The surface that the nanobody covered on its target, a dTDP-4-keto-6-deoxy-D-glucose epimerase from Actinomycetota, was a stretch of β-strand and the loops beside it, where hydrophobic and charged side chains lay close together. All structures and effects on binding described here were computed with a model, and none was measured.

Target sequence: MAELRSIGIDGAWIYQAQVHRDPRGHFVEWFKQDLIRRELGREFPIIQANISDSKRGVVRGIHFSISKEGQAKWITCASGSLYDVVIDLRPNSKTFKKWVGVEISAGSGTSILISEGLGHAFLSLEDDTTISYLLTSPYSPSEELAINPQDPEIGIIWPLDSLQFSKKDQEAPFLKDLIETLKKSPHSGLN

Starting nanobody sequence: QVQLVESGGGLVQAGGSLRLSCTASGRTSSIAYMAWFRQAPGKERDRVSAIFVRYGSTWYHDSVKGRFTISRDNAKNTVYLQMNSLKPEDTAVYYCAAVEKLIVSPNDEADYWGQGTQVTVSS

Folding the sequences together gives this model.
């Protein structure tokens, strides 16, 4: 049965869909607005949908939005396998700097909801890994910031030893250098 | 349900070595990673080392890098912590911990904990 489960950071959930398999393949209803409305009391207005492919060992993130409306993400793995990481970047949150990692494989029926104000990163666990995600606002380059994925205060433990980063992510500032920016964000976390 | 049983603690002189073992039993197929934590008297519990079961990647706290080695015997569902070049500041109760497929911040949380084993390093 499909279920939505809290993961210890307010605004982040795992959705476990039922997977239907037969000799032709499988079928999953991986996003259901009525479930989000019923279980969480909110809408998830889909404005943009993205996919990307990554080789084994690629890390993308940590990324977050400072836009006024914020950006929520609904994320799944369409091919391969990935390790998805949510980071609480809200300075006034009781779980500030905490992170949760979730392995998501293609065909598992697992998705993750990351609400506004949270940071996101992932690691591709195998070649030809496809991440698919829905966004509640369009991508805005001037409003997307990055934190170094190897930040020592956040302390993410990556399940692979050999990691590859973009230049932007490799050179991203550490959390300590962004505290004032995070405090000024509309999503500084009073919940 | 998963049960964790540690062994291998004891008293050792500074510069010596110990090997801790932790055997998991029960529904062990759900374990994503295993870790060693330690807690000195009056201090908070700190993560010392971790190993991802499926991928074998390891992590070490800076205070133990180069001295401690975590490893796993998959056939026995057992994790080892080889502790070399021990120092008096390594004195603590060492706890084995396991996390299922969901990790809710590895700094101070795990789904299953062992009973702890005392390690005492004399000067």
């Amino acid at each position: 049965m499909a279920e939505l489960r809290s993961i210890g950071i307010d605004g982040a959930w795992i959705y476990q869909a039922q997977v239907h398999r037969d000799p032709r393949g499988h079928f999953v209803e991986w996003f259901k607005q009525d479930l989000i409305r019923r279980e969480l009391g909110r809408e998830f207005p889909i404005i943009q949908a993205n996919i990307s492919d990554s080789k084994r060992g690629v890390v993308r993130g940590i990324h977050f939005s400072i836009s006024k409306e914020g950006q929520a993400k609904w994320i799944t793995c369409a091919s391969g396998s990935l390790y998805d990481v949510v980071i609480d970047l809200r300075p006034n949150s009781k779980t500030f700097k905490k992170w949760v990692g979730v392995e998501i494989s293609a065909g598992s029926g697992t998705s993750i909801l990351i609400s506004e104000g949270l940071g996101h990163a992932f690691l591709s666990l195998e070649d030809d890994t496809t991440i698919s995600y829905l966004l509640t606002s369009p991508y805005s380059p001037s409003e997307e910031l990055a934190i170094n994925p190897q930040d020592p205060e956040i302390g993410i433990i990556w399940p692979l030893d050999s990691l590859q980063f973009s230049k932007k992510d490799q050179e991203a500032p550490f959390l300590k250098d962004l505290i004032e920016t995070l405090k000024k964000s509309p999503h500084s976390g009073l919940n | 349900q998963v049960q964790l049983v540690e062994s291998g603690g004891g008293l050792v002189q500074a510069g010596g070595s110990l090997r801790l073992s932790c055997t998991a039993s029960g529904r062990t197929s759900s374990i994503a990673y295993m870790a060693w934590f330690r807690q000195a008297p009056g201090k908070e519990r700190d993560r010392v080392s971790a190993i991802f079961v499926r991928y074998g990647s390891t992590w070490y706290h800076d205070s133990v890098k180069g001295r401690f080695t975590i490893s796993r015997d998959n056939a026995k569902n057992t994790v080892y912590l080889q502790m070399n070049s021990l120092k008096p500041e390594d004195t603590a109760v060492y706890y084995c911990a396991a996390v299922e497929k969901l990790i809710v911040s590895p700094n101070d949380e795990a789904d299953y904990w062992g009973q702890g084993t005392q390690v005492t390093v004399s000067s």

Residues are numbered sequentially along each chain, without an antibody numbering scheme. At the start, the binder's CDR2 lay over the target loop from I157 to D161 and reached target E103 through R54 and Y55, while framework residue R47 rested on target I157. CDR3 met the target around K98, W99 and G101. Each step made one substitution in the incumbent, the best design so far, and was judged against it.

The first step, S105T in CDR3, left predicted binding unchanged. The binder's serine had packed against target K98, whereas threonine only grazed target W99. Threonine keeps the hydroxyl and adds a methyl group, and this small exchange apparently mattered little. The starting design remained the incumbent.

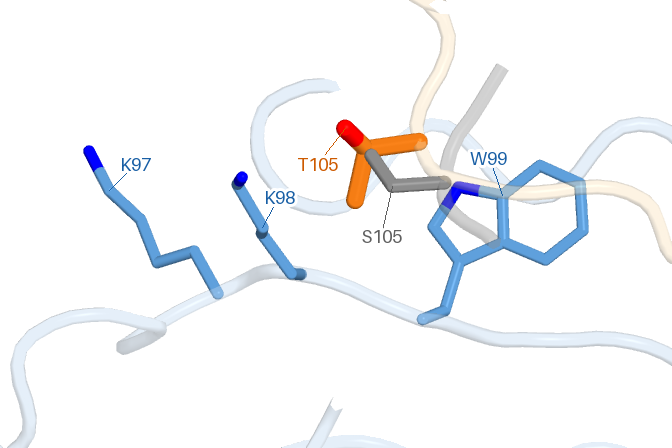
S105T is shown near target K97, K98 and W99, with the old side chain gray, the new one orange and target residues blue. Dashes in these pictures mark polar contacts in a single prediction; some don't hold up in repeat predictions, and the text doesn't count them.

Y55G, in CDR2, was predicted to impair binding. The tyrosine had hydrogen-bonded to target E103 and packed against target L125, P159 and L160. With glycine, the model could not place the binder reliably, so the new contacts were unknown. Removing both the ring and its hydroxyl probably cost an anchor, and tyrosine was retained.

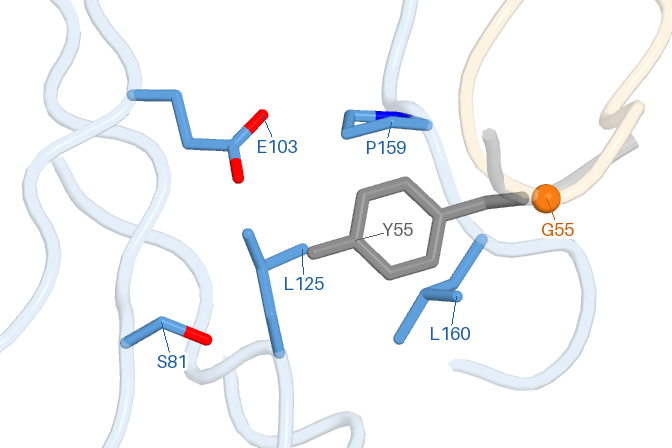
Y55G is shown with target S81, E103, L125, P159 and L160.

With P106E in CDR3, predicted binding stayed about the same. Proline had rested on target W99, while glutamate made only glancing contact with target K97. Although their charges were opposite, no salt bridge formed, and the substitution was not adopted.

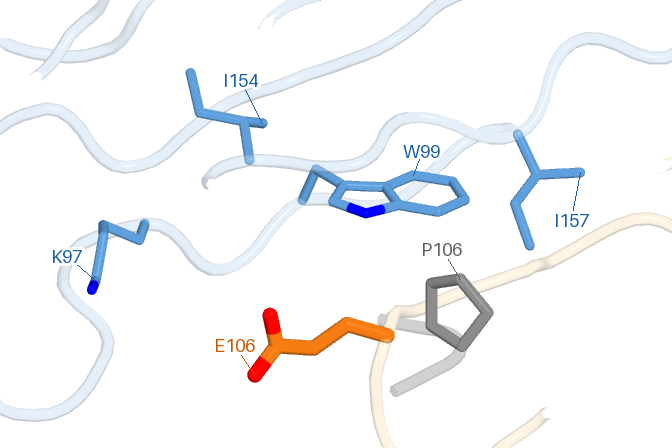
P106E is shown with target K97, W99, I154 and I157.

At the same position, P106S gave a large predicted gain. Serine packed against target K98 as well as W99, and hydrogen-bonded to the W99 backbone through both its own backbone and its side chain. More of CDR3 engaged too: binder L102 formed a backbone hydrogen bond with target E103, binder I103 packed on target V102, and binder S105 on target V100.

This pattern suggested that CDR3 had settled along the target strand like an added strand of a sheet. Proline lacks the amide hydrogen that such pairing often uses, but glutamate had supplied one without benefit, so serine's small size and hydroxyl probably mattered as well. The P106S design became the incumbent.

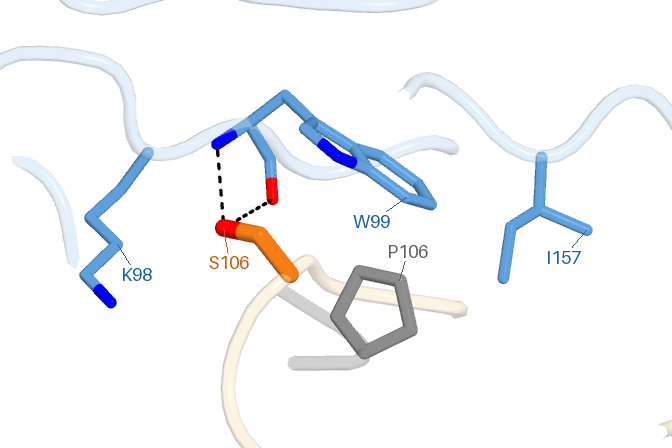
P106S is shown with target K98, W99 and I157.

L102F, also in CDR3, reduced predicted binding. Leucine had packed against target Y83 and E103. Phenylalanine kept the packing and backbone hydrogen bond with E103 but lost Y83, and binder S105 came away from target V100. The flat ring seemed a poorer fit than the branched aliphatic chain, so leucine stayed.

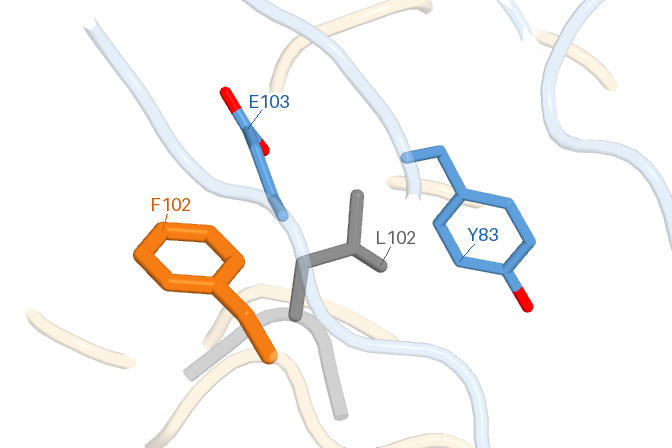
L102F is shown with target Y83 and E103.

A large predicted loss followed V104W, in the middle of the paired CDR3 segment. Tryptophan made the same contacts as valine, packing on target W99 and hydrogen-bonding through its backbone to target G101. The contacts therefore did not explain the result, although so large a ring may have been hard to accommodate. Valine was kept.

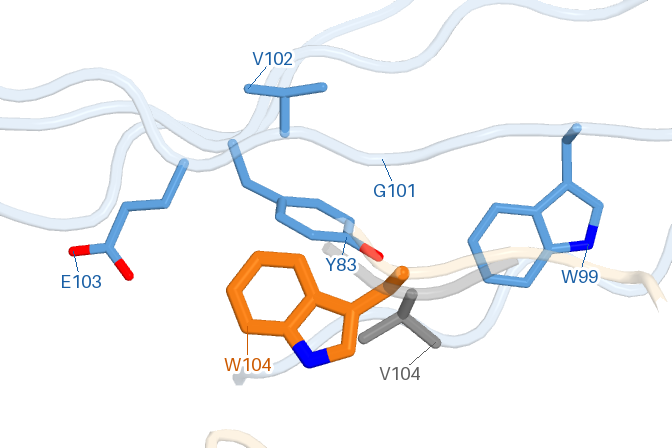
V104W is shown with target Y83, W99, G101, V102 and E103.

S57I, in CDR2, was predicted to impair binding severely. In the incumbent, serine hydrogen-bonded to the backbone of target P159 and packed on L160. Isoleucine packed on target P159, L160 and D161 but could not make that bond, and binder F52 lost contact with target W158. Hydrophobic bulk was apparently a poor replacement for a small donor beside the loop's backbone, and it was discarded.

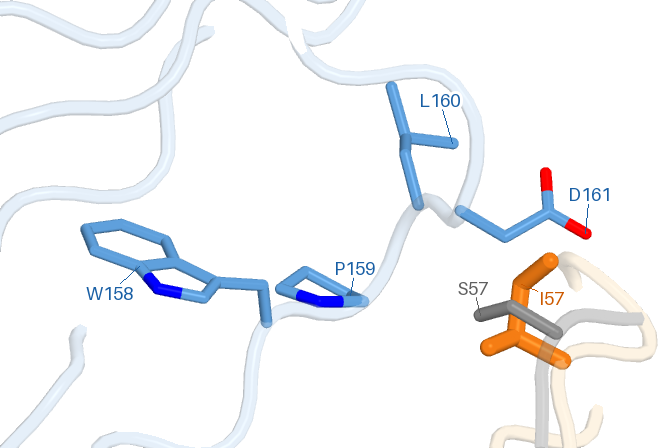
S57I is shown with target W158, P159, L160 and D161.

Predicted binding was improved by V104L. Leucine preserved valine's packing on target W99 and its backbone bond to target G101, and also reached target Y83 and I157, although binder F52 lost its contact with target W158. One extra carbon seemed enough to span a hydrophobic patch between strands and loop, without the bulk of tryptophan. The incumbent now carried P106S + V104L.

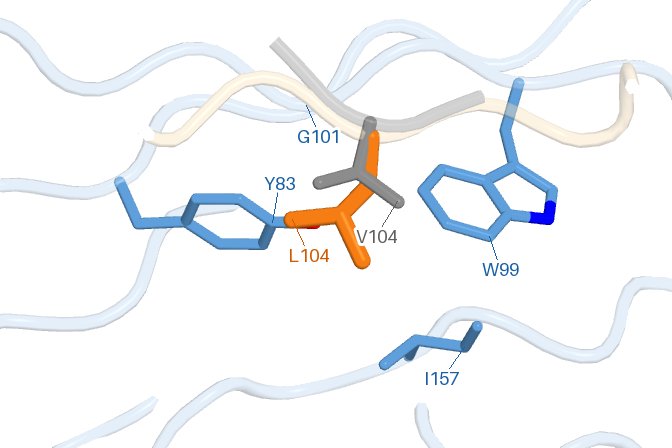
V104L is shown with target Y83, W99, G101 and I157.

S105T, tried again on this incumbent, made no appreciable difference to predicted binding. Serine now lay against target V100, and threonine did the same. The added methyl group was tolerated in this setting too, but it found no new partner, and serine remained.

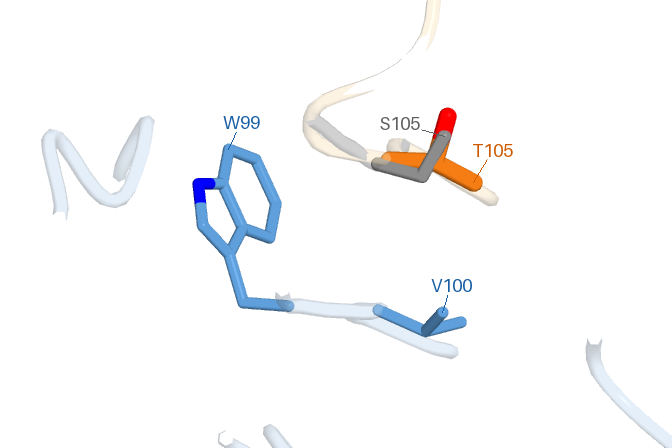
S105T is shown with target W99 and V100.

L102R brought a large predicted loss. Leucine had been packing on target Y83, E103 and P159. Arginine kept the E103 contacts and added a salt bridge to that residue, while binder I103 picked up target I14, but the packing on Y83 and P159 disappeared. As with phenylalanine, leaving Y83 accompanied a poorer result, which suggested that hydrophobic fit here was worth more than a charge pair. Leucine was again retained.

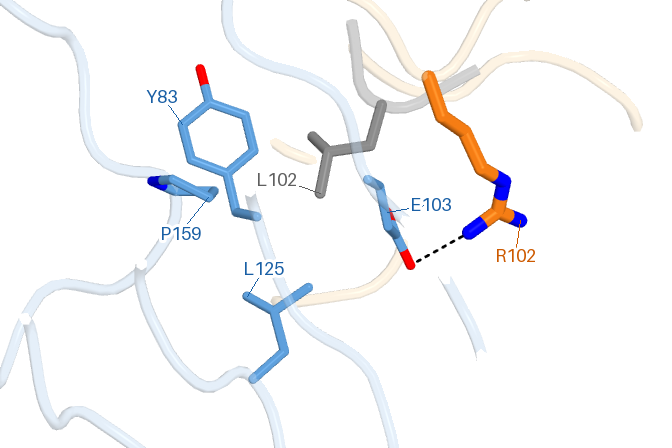
L102R is shown with target Y83, E103, L125 and P159.

N107D, further along CDR3, left predicted binding essentially unchanged. Asparagine had only brushed target K98. Aspartate packed against it and formed a salt bridge, while binder S106 lost its own contact with that lysine. The trade may have canceled out, and surface salt bridges often yield little because both charges are already well solvated. The incumbent stood.

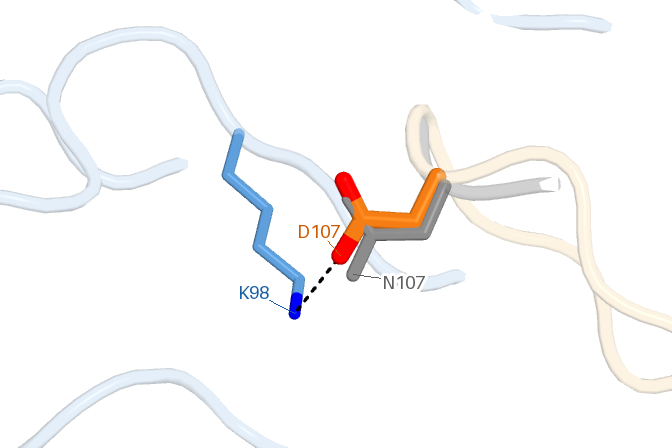
N107D is shown with target K98.

Y33D, in CDR1, was predicted to impair binding. Neither tyrosine nor aspartate made a persistent contact with the target, so the interface offered no direct explanation. The ring may have supported the neighboring binder loops, or the new charge may have been unfavorable. Tyrosine was kept.

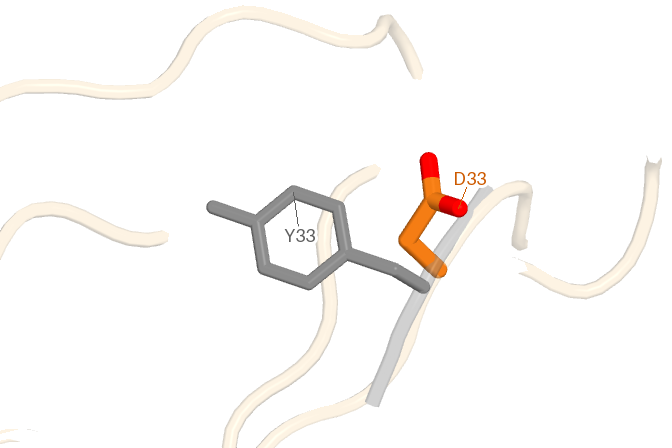
Y33D is shown with no target residue near enough to be drawn.

N107W produced a predicted gain. Where asparagine had hardly reached target K98, tryptophan packed on target I9, T95 and K98. An indole can lie against the aliphatic part of a lysine while covering adjacent nonpolar groups, and that broader coverage probably supplied what aspartate's salt bridge had not. The incumbent became P106S + V104L + N107W.

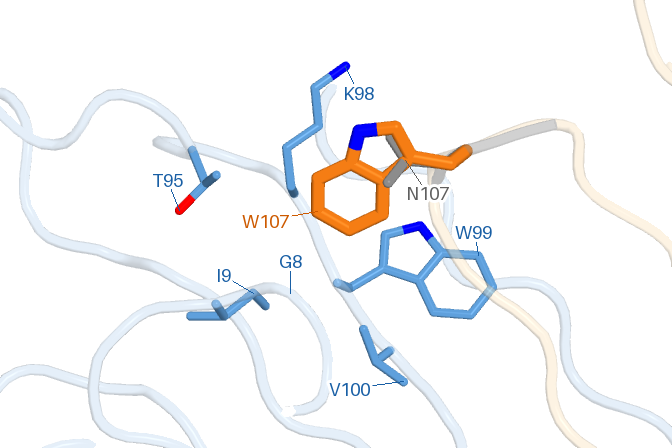
N107W is shown with target G8, I9, T95, K98, W99 and V100.

With L104Y, predicted binding was sharply reduced. Tyrosine kept leucine's contacts with target Y83, W99 and G101, but gave up target I157 and instead packed on and hydrogen-bonded to target E103. Binder F52, Y55 and I103 gained contacts, yet binder L102 lost target Y83 and P159. The ring apparently displaced this neighboring leucine. Together with the tryptophan result, this pointed to a site suited to a medium aliphatic side chain, and leucine stayed.

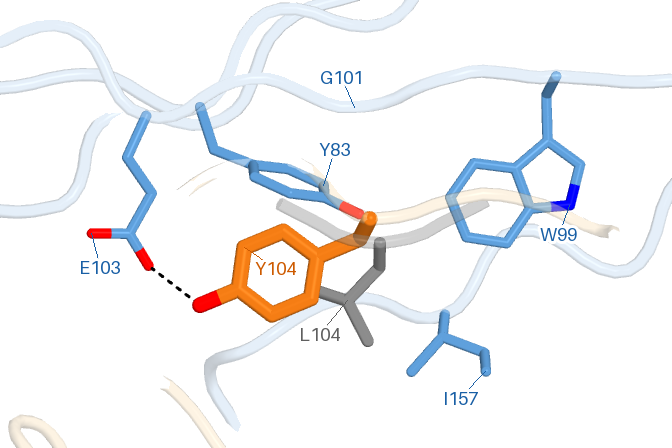
L104Y is shown with target Y83, W99, G101, E103 and I157.

S105I was predicted to impair binding greatly. Isoleucine packed on target V100 just as serine had, but its neighbors shifted. Binder L104 lost target Y83, S106 lost a hydrogen bond to target W99, and W107 lost target T95, despite new packing by binder F52, S106 and W107. Because threonine had been tolerated, branching alone was an unlikely cause. Greater size or the missing hydroxyl more plausibly disturbed the segment, and serine was retained.

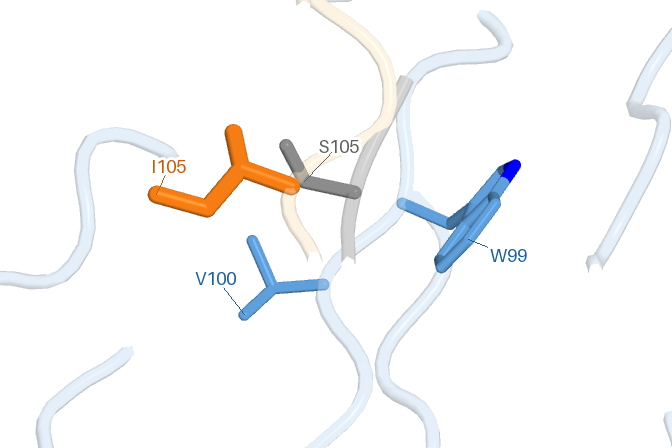
S105I is shown with target W99 and V100.

F52I, in CDR2, also resulted in a large predicted loss. Both side chains packed on target P159, but with isoleucine the hydrogen bond from binder Y55 to target E103 was gone. Aromatic rings stack well against proline, and this one may also have held Y55 in position. The incumbent kept its phenylalanine.

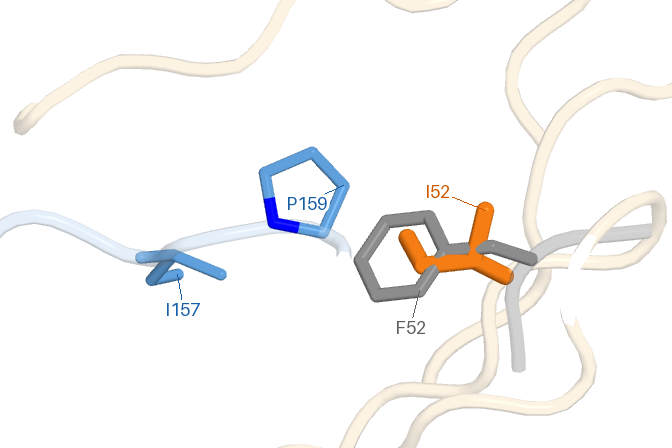
F52I is shown with target I157 and P159.

I103S, in CDR3, reduced predicted binding. Isoleucine had packed on target V102, whereas serine only skimmed target W99 and V100, and the binder moved to a different pose. Binder Y33 and A50 met target I157, and R47 hydrogen-bonded to the backbone of target G155. Meanwhile, binder Y55 lost target L160, and L102 lost both target Y83 and its backbone bond to E103. The isoleucine's hydrophobic contact had probably helped hold CDR3 in register, and the substitution was not adopted.

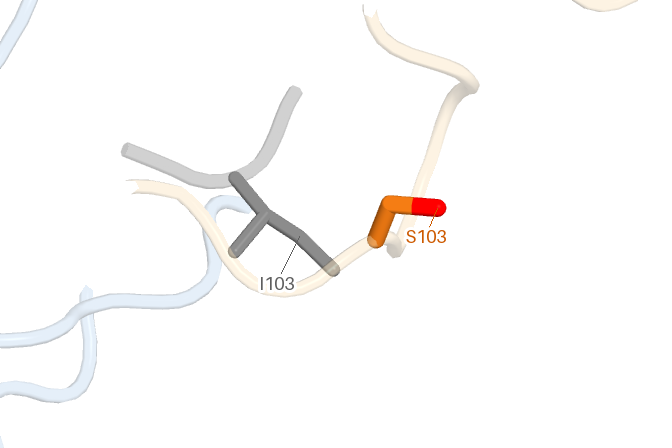
I103S is shown with the old binder laid onto the new pose and no target residue near enough to be drawn.

The best design overall carried P106S + V104L + N107W, all in CDR3. It showed a large predicted gain in binding over the starting nanobody, and its interface was modeled with confidence.

Final nanobody sequence: QVQLVESGGGLVQAGGSLRLSCTASGRTSSIAYMAWFRQAPGKERDRVSAIFVRYGSTWYHDSVKGRFTISRDNAKNTVYLQMNSLKPEDTAVYYCAAVEKLILSSWDEADYWGQGTQVTVSS

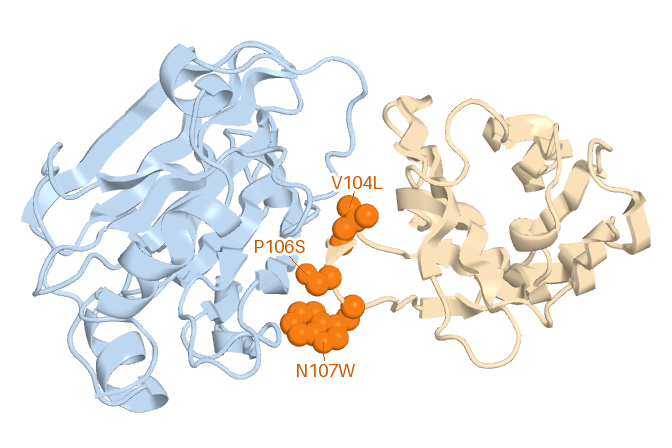
The whole final complex is shown with the target pale blue, the binder pale orange and side chains that differ from the start as orange spheres.

On this target, the predictions favored a CDR3 that paired with the backbone of target W99, G101 and E103 and carried closely fitted side chains. In the binder, that meant leucines at 102 and 104 sharing target Y83, isoleucine at 103 against target V102, and serine or threonine at 105. Serine at 106 hydrogen-bonded to target W99, and tryptophan at 107 covered target I9, T95 and K98. In CDR2, the predictions favored aromatic F52 on target P159, Y55 linking target E103 to L125 and L160, and a small hydrogen-bond donor at 57. Binder R47 and W59 on target I157, the salt bridge from R54 to target E103 and a backbone bond from T58 to target D161 completed the interface, but these positions were not varied.

The predictions disfavored aromatic rings at binder positions 102 and 104, isoleucine at 57 or 105, shrinking the side chains at 52, 55 or 103, and aspartate in place of Y33. New salt bridges brought no predicted benefit at either 102 or 107. What the modeled surface rewarded was backbone hydrogen bonding, supported by hydrophobic side chains sized to leave their neighbors' packing intact.